# Substitutions in a minibinder against a Methanobacterium DUF2267 protein

The target was a DUF2267 domain-containing protein from Methanobacterium.

Target sequence: MVKTAFSSIEKSTQKTKEWLHEMQDDLGWEDENMVYIAFRSVIQTLRDRLPLEEAIELGDELPMVMKGIYYEGYSTRHKPDKIKNREEFFQKVQEKTPKRPIKTEEATRAVFHLLENRLGGAGEIKQVRSNLPKDIQNLWKSSTSKK

Starting minibinder sequence: DEDESRLIKMKVFLEFQDEFEKDVEALKDASPEEKEKFKKLFSKFKQLFKTNLDIEDEEFDYEEELMEEYLN

Every structure and every effect on binding described here was predicted by computation rather than measured.

## The binder's N-terminus and the target's loop

The first step was D1->S. Binder D1, at the tip of the N-terminal loop, only grazed target R77. The variant underperformed in silico, so the starting design remained the template, the best design so far and the basis for each new step. The serine variant could not be placed reliably on the target. Losing a negative charge near the arginine may have mattered, even with so light a contact.

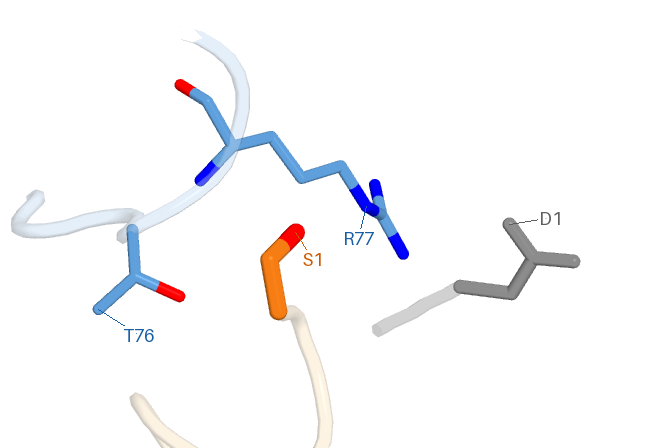
D1->S near target T76 and R77, with the variant overlaid on the earlier pose, the old side chain in gray, the new one in orange and target residues in blue. Throughout, dashed lines are the polar contacts of just the one model drawn; a bond that most other predictions lack is treated as absent in the text.

E4->F changed the start of binder helix 1, where E4 hydrogen-bonded to target T76 through its own backbone. The substitution was predicted to be strongly deleterious and was dropped. No dependable complex emerged. Phenylalanine has the same backbone groups, so the contact alone did not explain this; glutamate may simply have suited the beginning of a helix, where negative charge is often stabilizing.

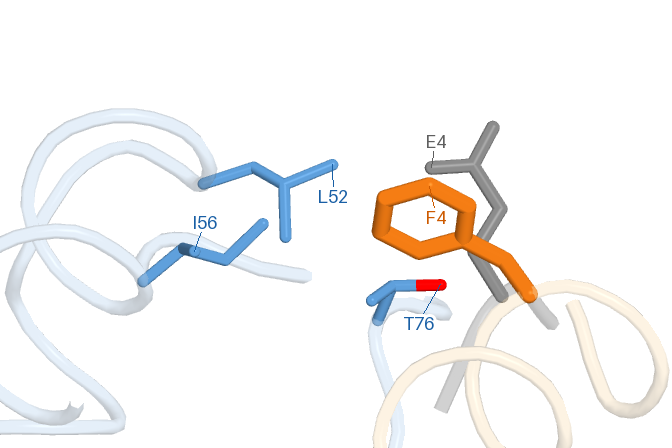
E4->F with target L52, I56 and T76.

## Along the binder's helices

E19->L/K37->R/E68->D altered all three binder helices. E19, in helix 1, lay against target S8 and hydrogen-bonded to it. K37, in helix 2, rested on target E10 and formed a salt bridge with it, while E68, in helix 3, had no lasting contact with the target. The combination outperformed the template in silico and replaced it. L19 still touched target S8 without the hydrogen bond, R37 preserved both interactions with target E10, and D68 stayed out of the interface. Leucine's helix preference or arginine's broader charged group could have helped, but no variant separated the three substitutions.

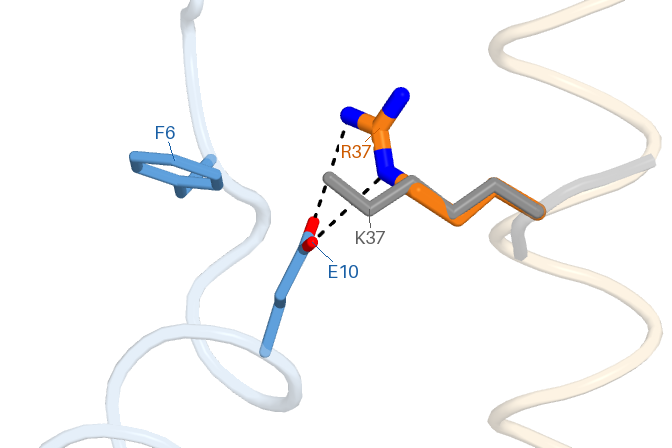
K37->R with target F6 and E10.

The next step, K9->L, replaced a helix 1 lysine that lay along target Y71 and hydrogen-bonded to the backbone of target Y74. It underperformed badly in silico and was not kept. The model gave no trustworthy binding arrangement. Leucine offers a hydrophobic surface for a tyrosine ring, but it probably could not make up for lysine's reach and hydrogen-bonding amine.

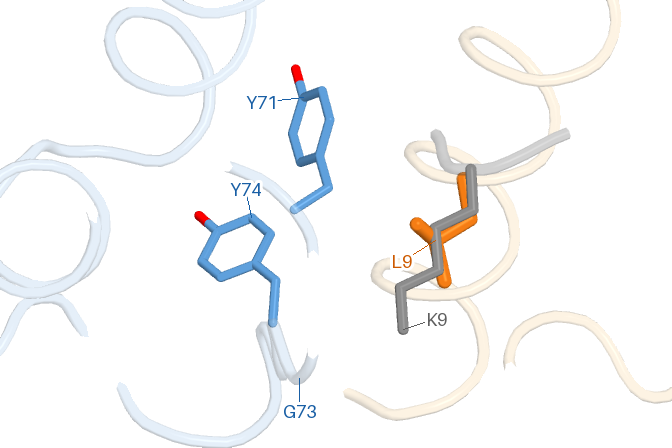
K9->L with target Y71, G73 and Y74.

In helix 2, F49->R exchanged a ring that sat against target M64. The predicted effect was severely deleterious, and F49 stayed. With no credible pose to inspect, the likely explanation was chemical: methionine pairs well with aromatic rings, whereas a charged group is costly to bury beside it.

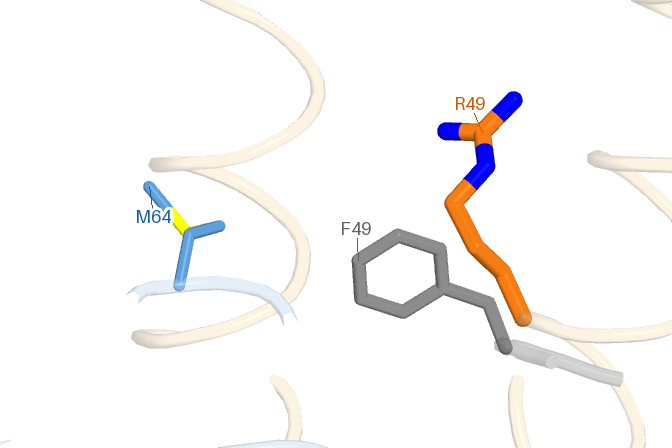
F49->R with target M64.

D54->E lengthened an acidic side chain in the binder loop after helix 2, where D54 made no persistent target contact. This was predicted to be neutral, leaving the template unchanged. E54 did not engage the target either, and keeping the charge at such a position presumably disturbed little.

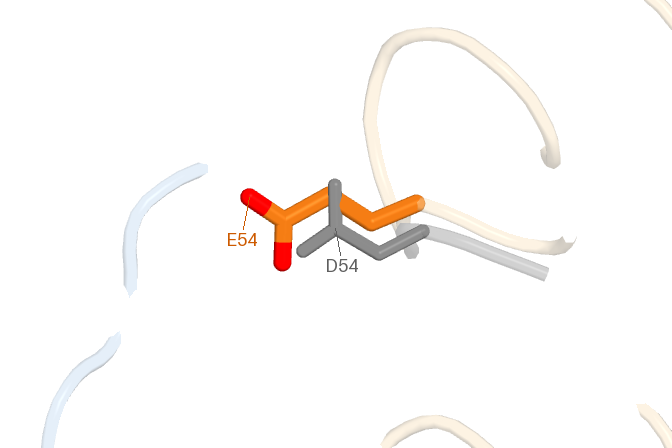
D54->E, with no target residue near enough to be drawn.

## Around target Y71 and the adjoining loop

K9->E reversed the charge of the binder lysine that contacted target Y71 and the backbone of target Y74. A large deleterious effect was predicted, and the substitution was discarded. Its placement on the target was uncertain. Like leucine, glutamate cannot donate a side-chain hydrogen bond to a backbone carbonyl, so both results suggested a need for a long, positively charged donor.

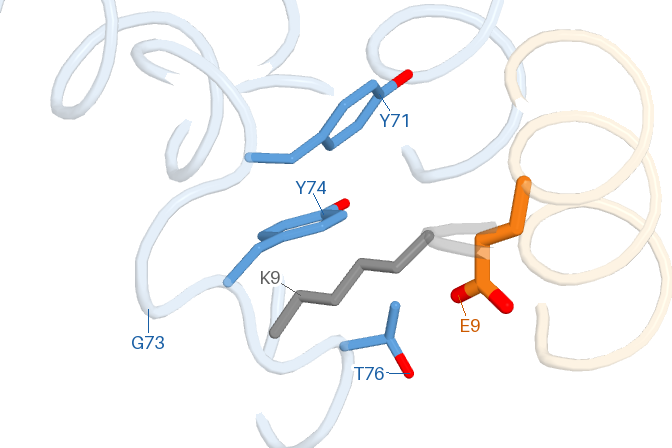
K9->E overlaid on the earlier pose, with target Y71, G73, Y74 and T76.

E2->D shortened a residue in the binder's N-terminal loop that only brushed target T76 and R77. In silico it performed about as well as the template, which was retained. D2 settled against both residues and hydrogen-bonded to the side chain and backbone of target T76. Meanwhile, binder D3 lost its contacts with target S75 and its bond to the T76 backbone. The gains and losses appeared to cancel.

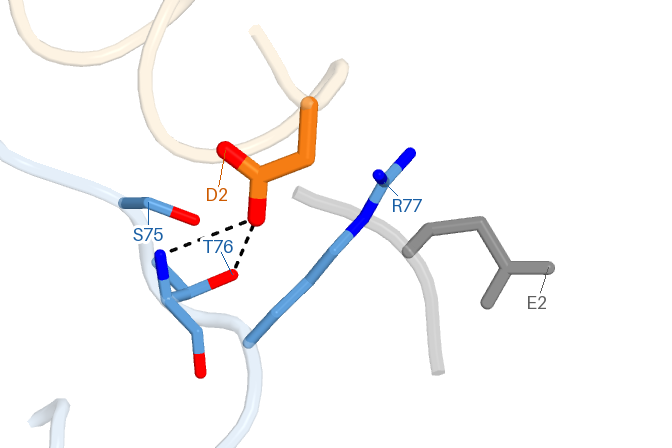
E2->D with target S75, T76 and R77, the old binder overlaid on the new pose.

V12->T added a hydroxyl in helix 1, where binder V12 nestled against target K67 and Y71. The variant fell far below the template in silico and was set aside. No reliable pose was found. Threonine is nearly the same shape as valine, which pointed to polarity as the cause: a hydroxyl between the lysine's hydrocarbon chain and the tyrosine ring may have lacked a partner.

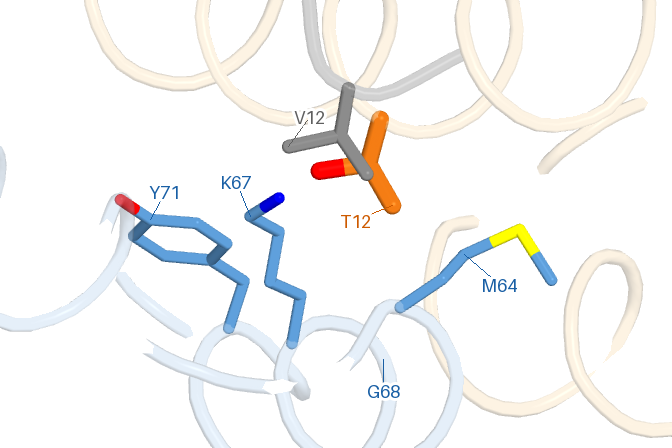
V12->T with target M64, K67, G68 and Y71.

E4->A/F45->N/L53->V combined three substitutions. Binder E4 made its backbone hydrogen bond to target T76. In helix 2, F45 covered target I9, M64 and V65, and L53 touched target G68 and Y71. Together they were predicted to be highly deleterious, and none was carried forward. The complex could not be modelled with confidence. A small polar asparagine on a hydrophobic patch was a plausible cause, but the other two substitutions could equally have contributed.

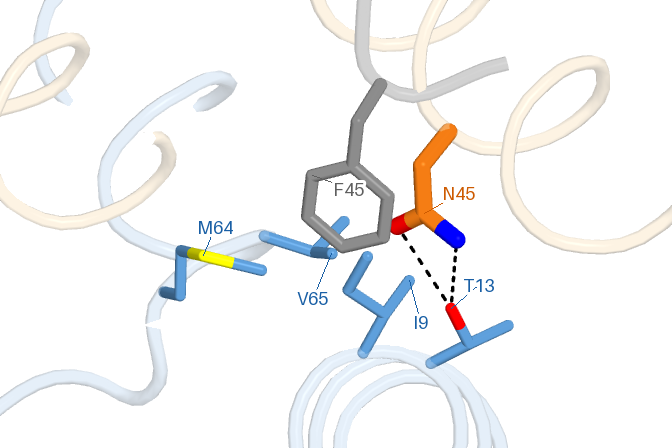
F45->N, one of the three substitutions, with target I9, T13, M64 and V65.

L53->Y put an aromatic ring where the binder's leucine met target G68 and Y71. It underperformed by a wide margin in silico, so leucine was kept. The prediction yielded no convincing arrangement. Glycine lets a neighboring side chain come close to the target helix, and tyrosine may have been too bulky for that close fit.

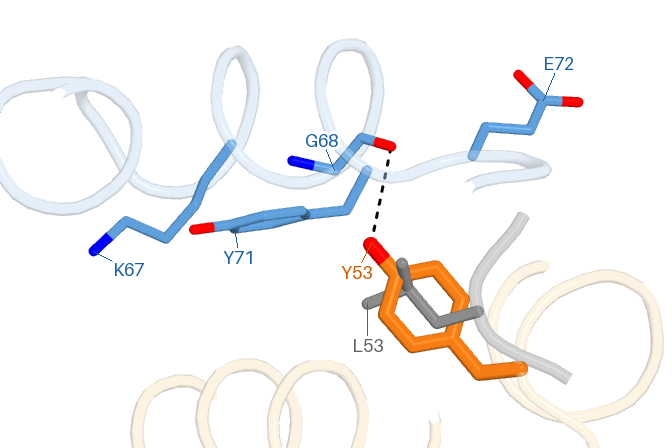
L53->Y with target K67, G68, Y71 and E72.

## The start of the target's first helix

D23->Q replaced a helix 1 aspartate that sat against target S7 and S8, hydrogen-bonding to the S8 side chain and the backbone of S8 and I9. The change was predicted to be strongly deleterious and was rejected. It left the binding geometry unresolved. The first turn of a helix exposes backbone NH groups, which a short, negatively charged side chain can cap. Glutamine, longer and neutral, probably could not reproduce that fit.

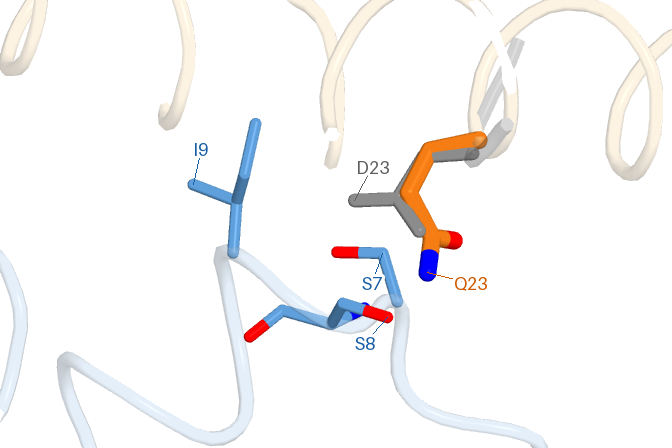
D23->Q overlaid on the earlier pose, with target S7, S8 and I9.

F20->V reduced the size of a nearby helix 1 residue that leaned on target I9. This variant outperformed the template in silico and took its place. V20 made only glancing contact with target I9, while distant binder D1 gained contact with target R77. The contacts did not readily explain the result, although removing the ring may have eased crowding among the binder side chains around target I9.

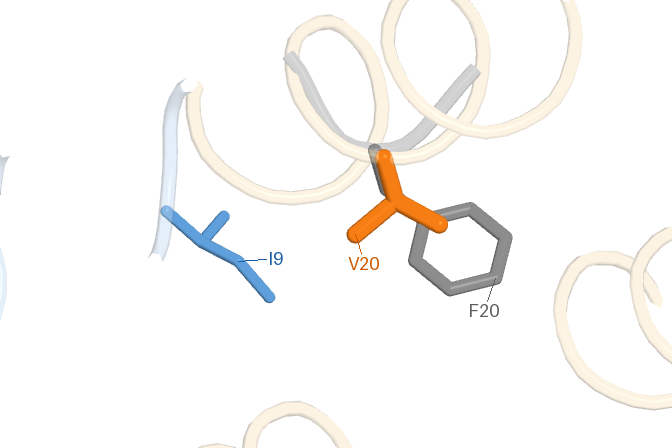
F20->V with target I9.

## Helix 2 and the N-terminal loop of the binder

N52->L changed a helix 2 asparagine that touched target G68 and E72 and hydrogen-bonded to the G68 backbone. The prediction was deleterious, and the template stood. L52 kept touching both residues and reached target I69, but lost the hydrogen bond. Elsewhere, binder K9 regained its bond to the target Y74 backbone and binder L53 its contact with target G68, while binder D1 left target R77. The added contacts apparently did not repay the loss of a well-placed polar interaction.

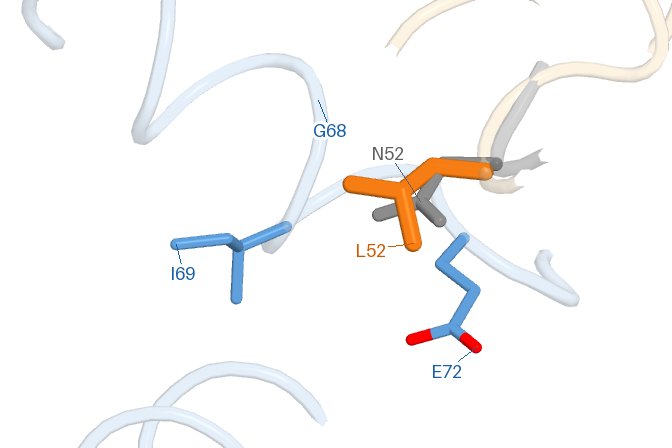
N52->L with target G68, I69 and E72.

D3->N removed a charge from the binder's N-terminal loop. D3 lay against target S75 and hydrogen-bonded to it and to both the side chain and backbone of target T76. The variant underperformed in silico and was not adopted. N3 no longer held on to the target, and the segment rearranged. Binder D1, E4 and S5 formed new hydrogen bonds with target T76, while E4 lost its backbone bond and S5 came away from the target Y74 side chain. Aspartate, the stronger hydrogen-bond acceptor, seemed to anchor this loop better.

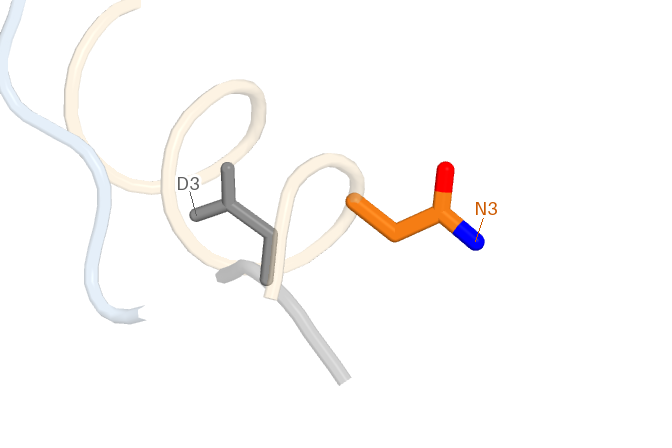
D3->N, with the old binder overlaid on the new pose and no target residue near enough to be drawn.

K44->F altered a helix 2 lysine that had no consistent contact with the target. It was predicted to be beneficial, and the variant became the template. F44 lay against target V65, which binder F45 and L48 already touched. The ring probably extended the hydrophobic interface at an edge that lysine had left unused.

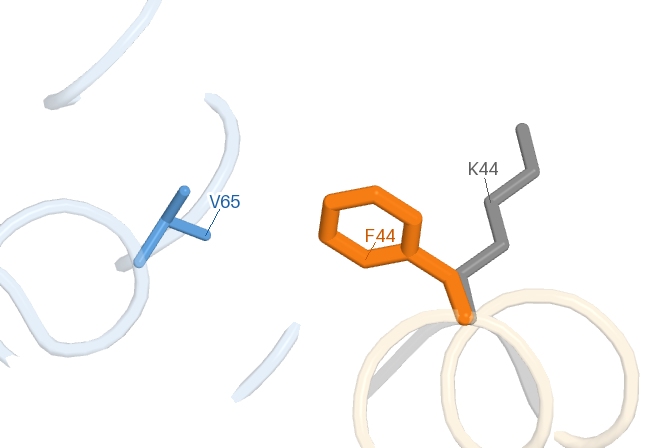
K44->F with target V65.

E2->D was tried on this template, in which binder E2 hydrogen-bonded through its backbone to target T76. The predicted effect was neutral, so E2 remained. As before, D2 contacted target T76 and R77 and bonded to the T76 side chain and backbone, while binder D3 gave up target S75 and the T76 backbone. The neighboring aspartates seemed to compete for the same short stretch of target.

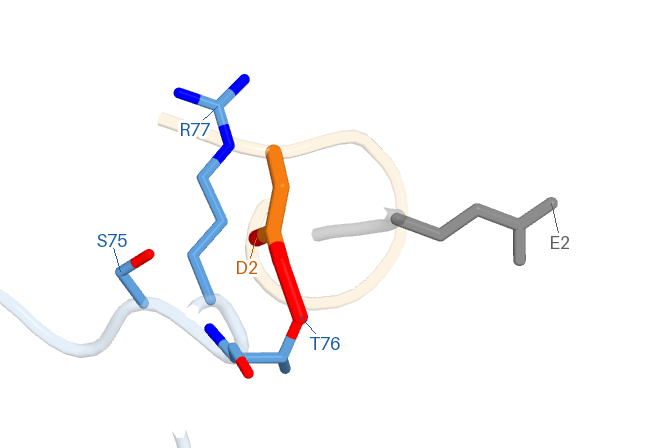
E2->D with target S75, T76 and R77, the old binder overlaid on the new pose.

## What the target wants from a binder

The best design carried E19->L/F20->V/K37->R/K44->F/E68->D. It far outperformed the starting design in silico, and its interface was predicted with confidence.

Final sequence: DEDESRLIKMKVFLEFQDLVEKDVEALKDASPEEKERFKKLFSFFKQLFKTNLDIEDEEFDYEEELMDEYLN

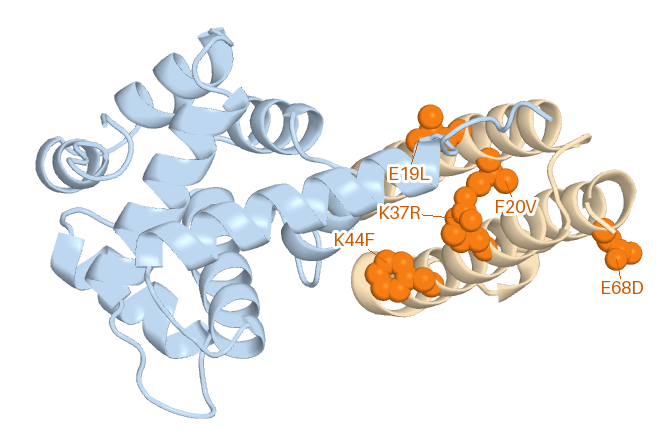
The final complex, with the target in pale blue, the binder in pale orange and the side chains that differ from the start as orange spheres.

The predictions favored hydrophobic cover over target I9, M64 and V65. Binder F44, F45 and F49 supplied aromatic rings, supported by F16, F38, L41 and L48. Around target Y71, they favored the nonpolar V12 and the moderately sized L53. Bigger was not always better: a ring helped at binder position 44, but valine was preferred at 20.

Around this core, the predictions favored specific polar side chains: binder D23 at the start of the target's first helix, K9 reaching the target Y74 backbone, N52 at the target G68 backbone, and D3 at target S75 and T76. Acidic residues were also preferred at binder positions 1 and 4. In the final model, binder D1, K11 and R37 formed salt bridges with target R77, D60 and E10, respectively, although K11 was never varied and R37 never tested alone.

The changes to avoid, by these predictions, were polar or charged groups at binder positions 12 and 49, a bulky ring at 53, and replacements that sacrificed the side-chain hydrogen bonds at 3, 9, 23 or 52, even when the new residue looked similar or added contacts.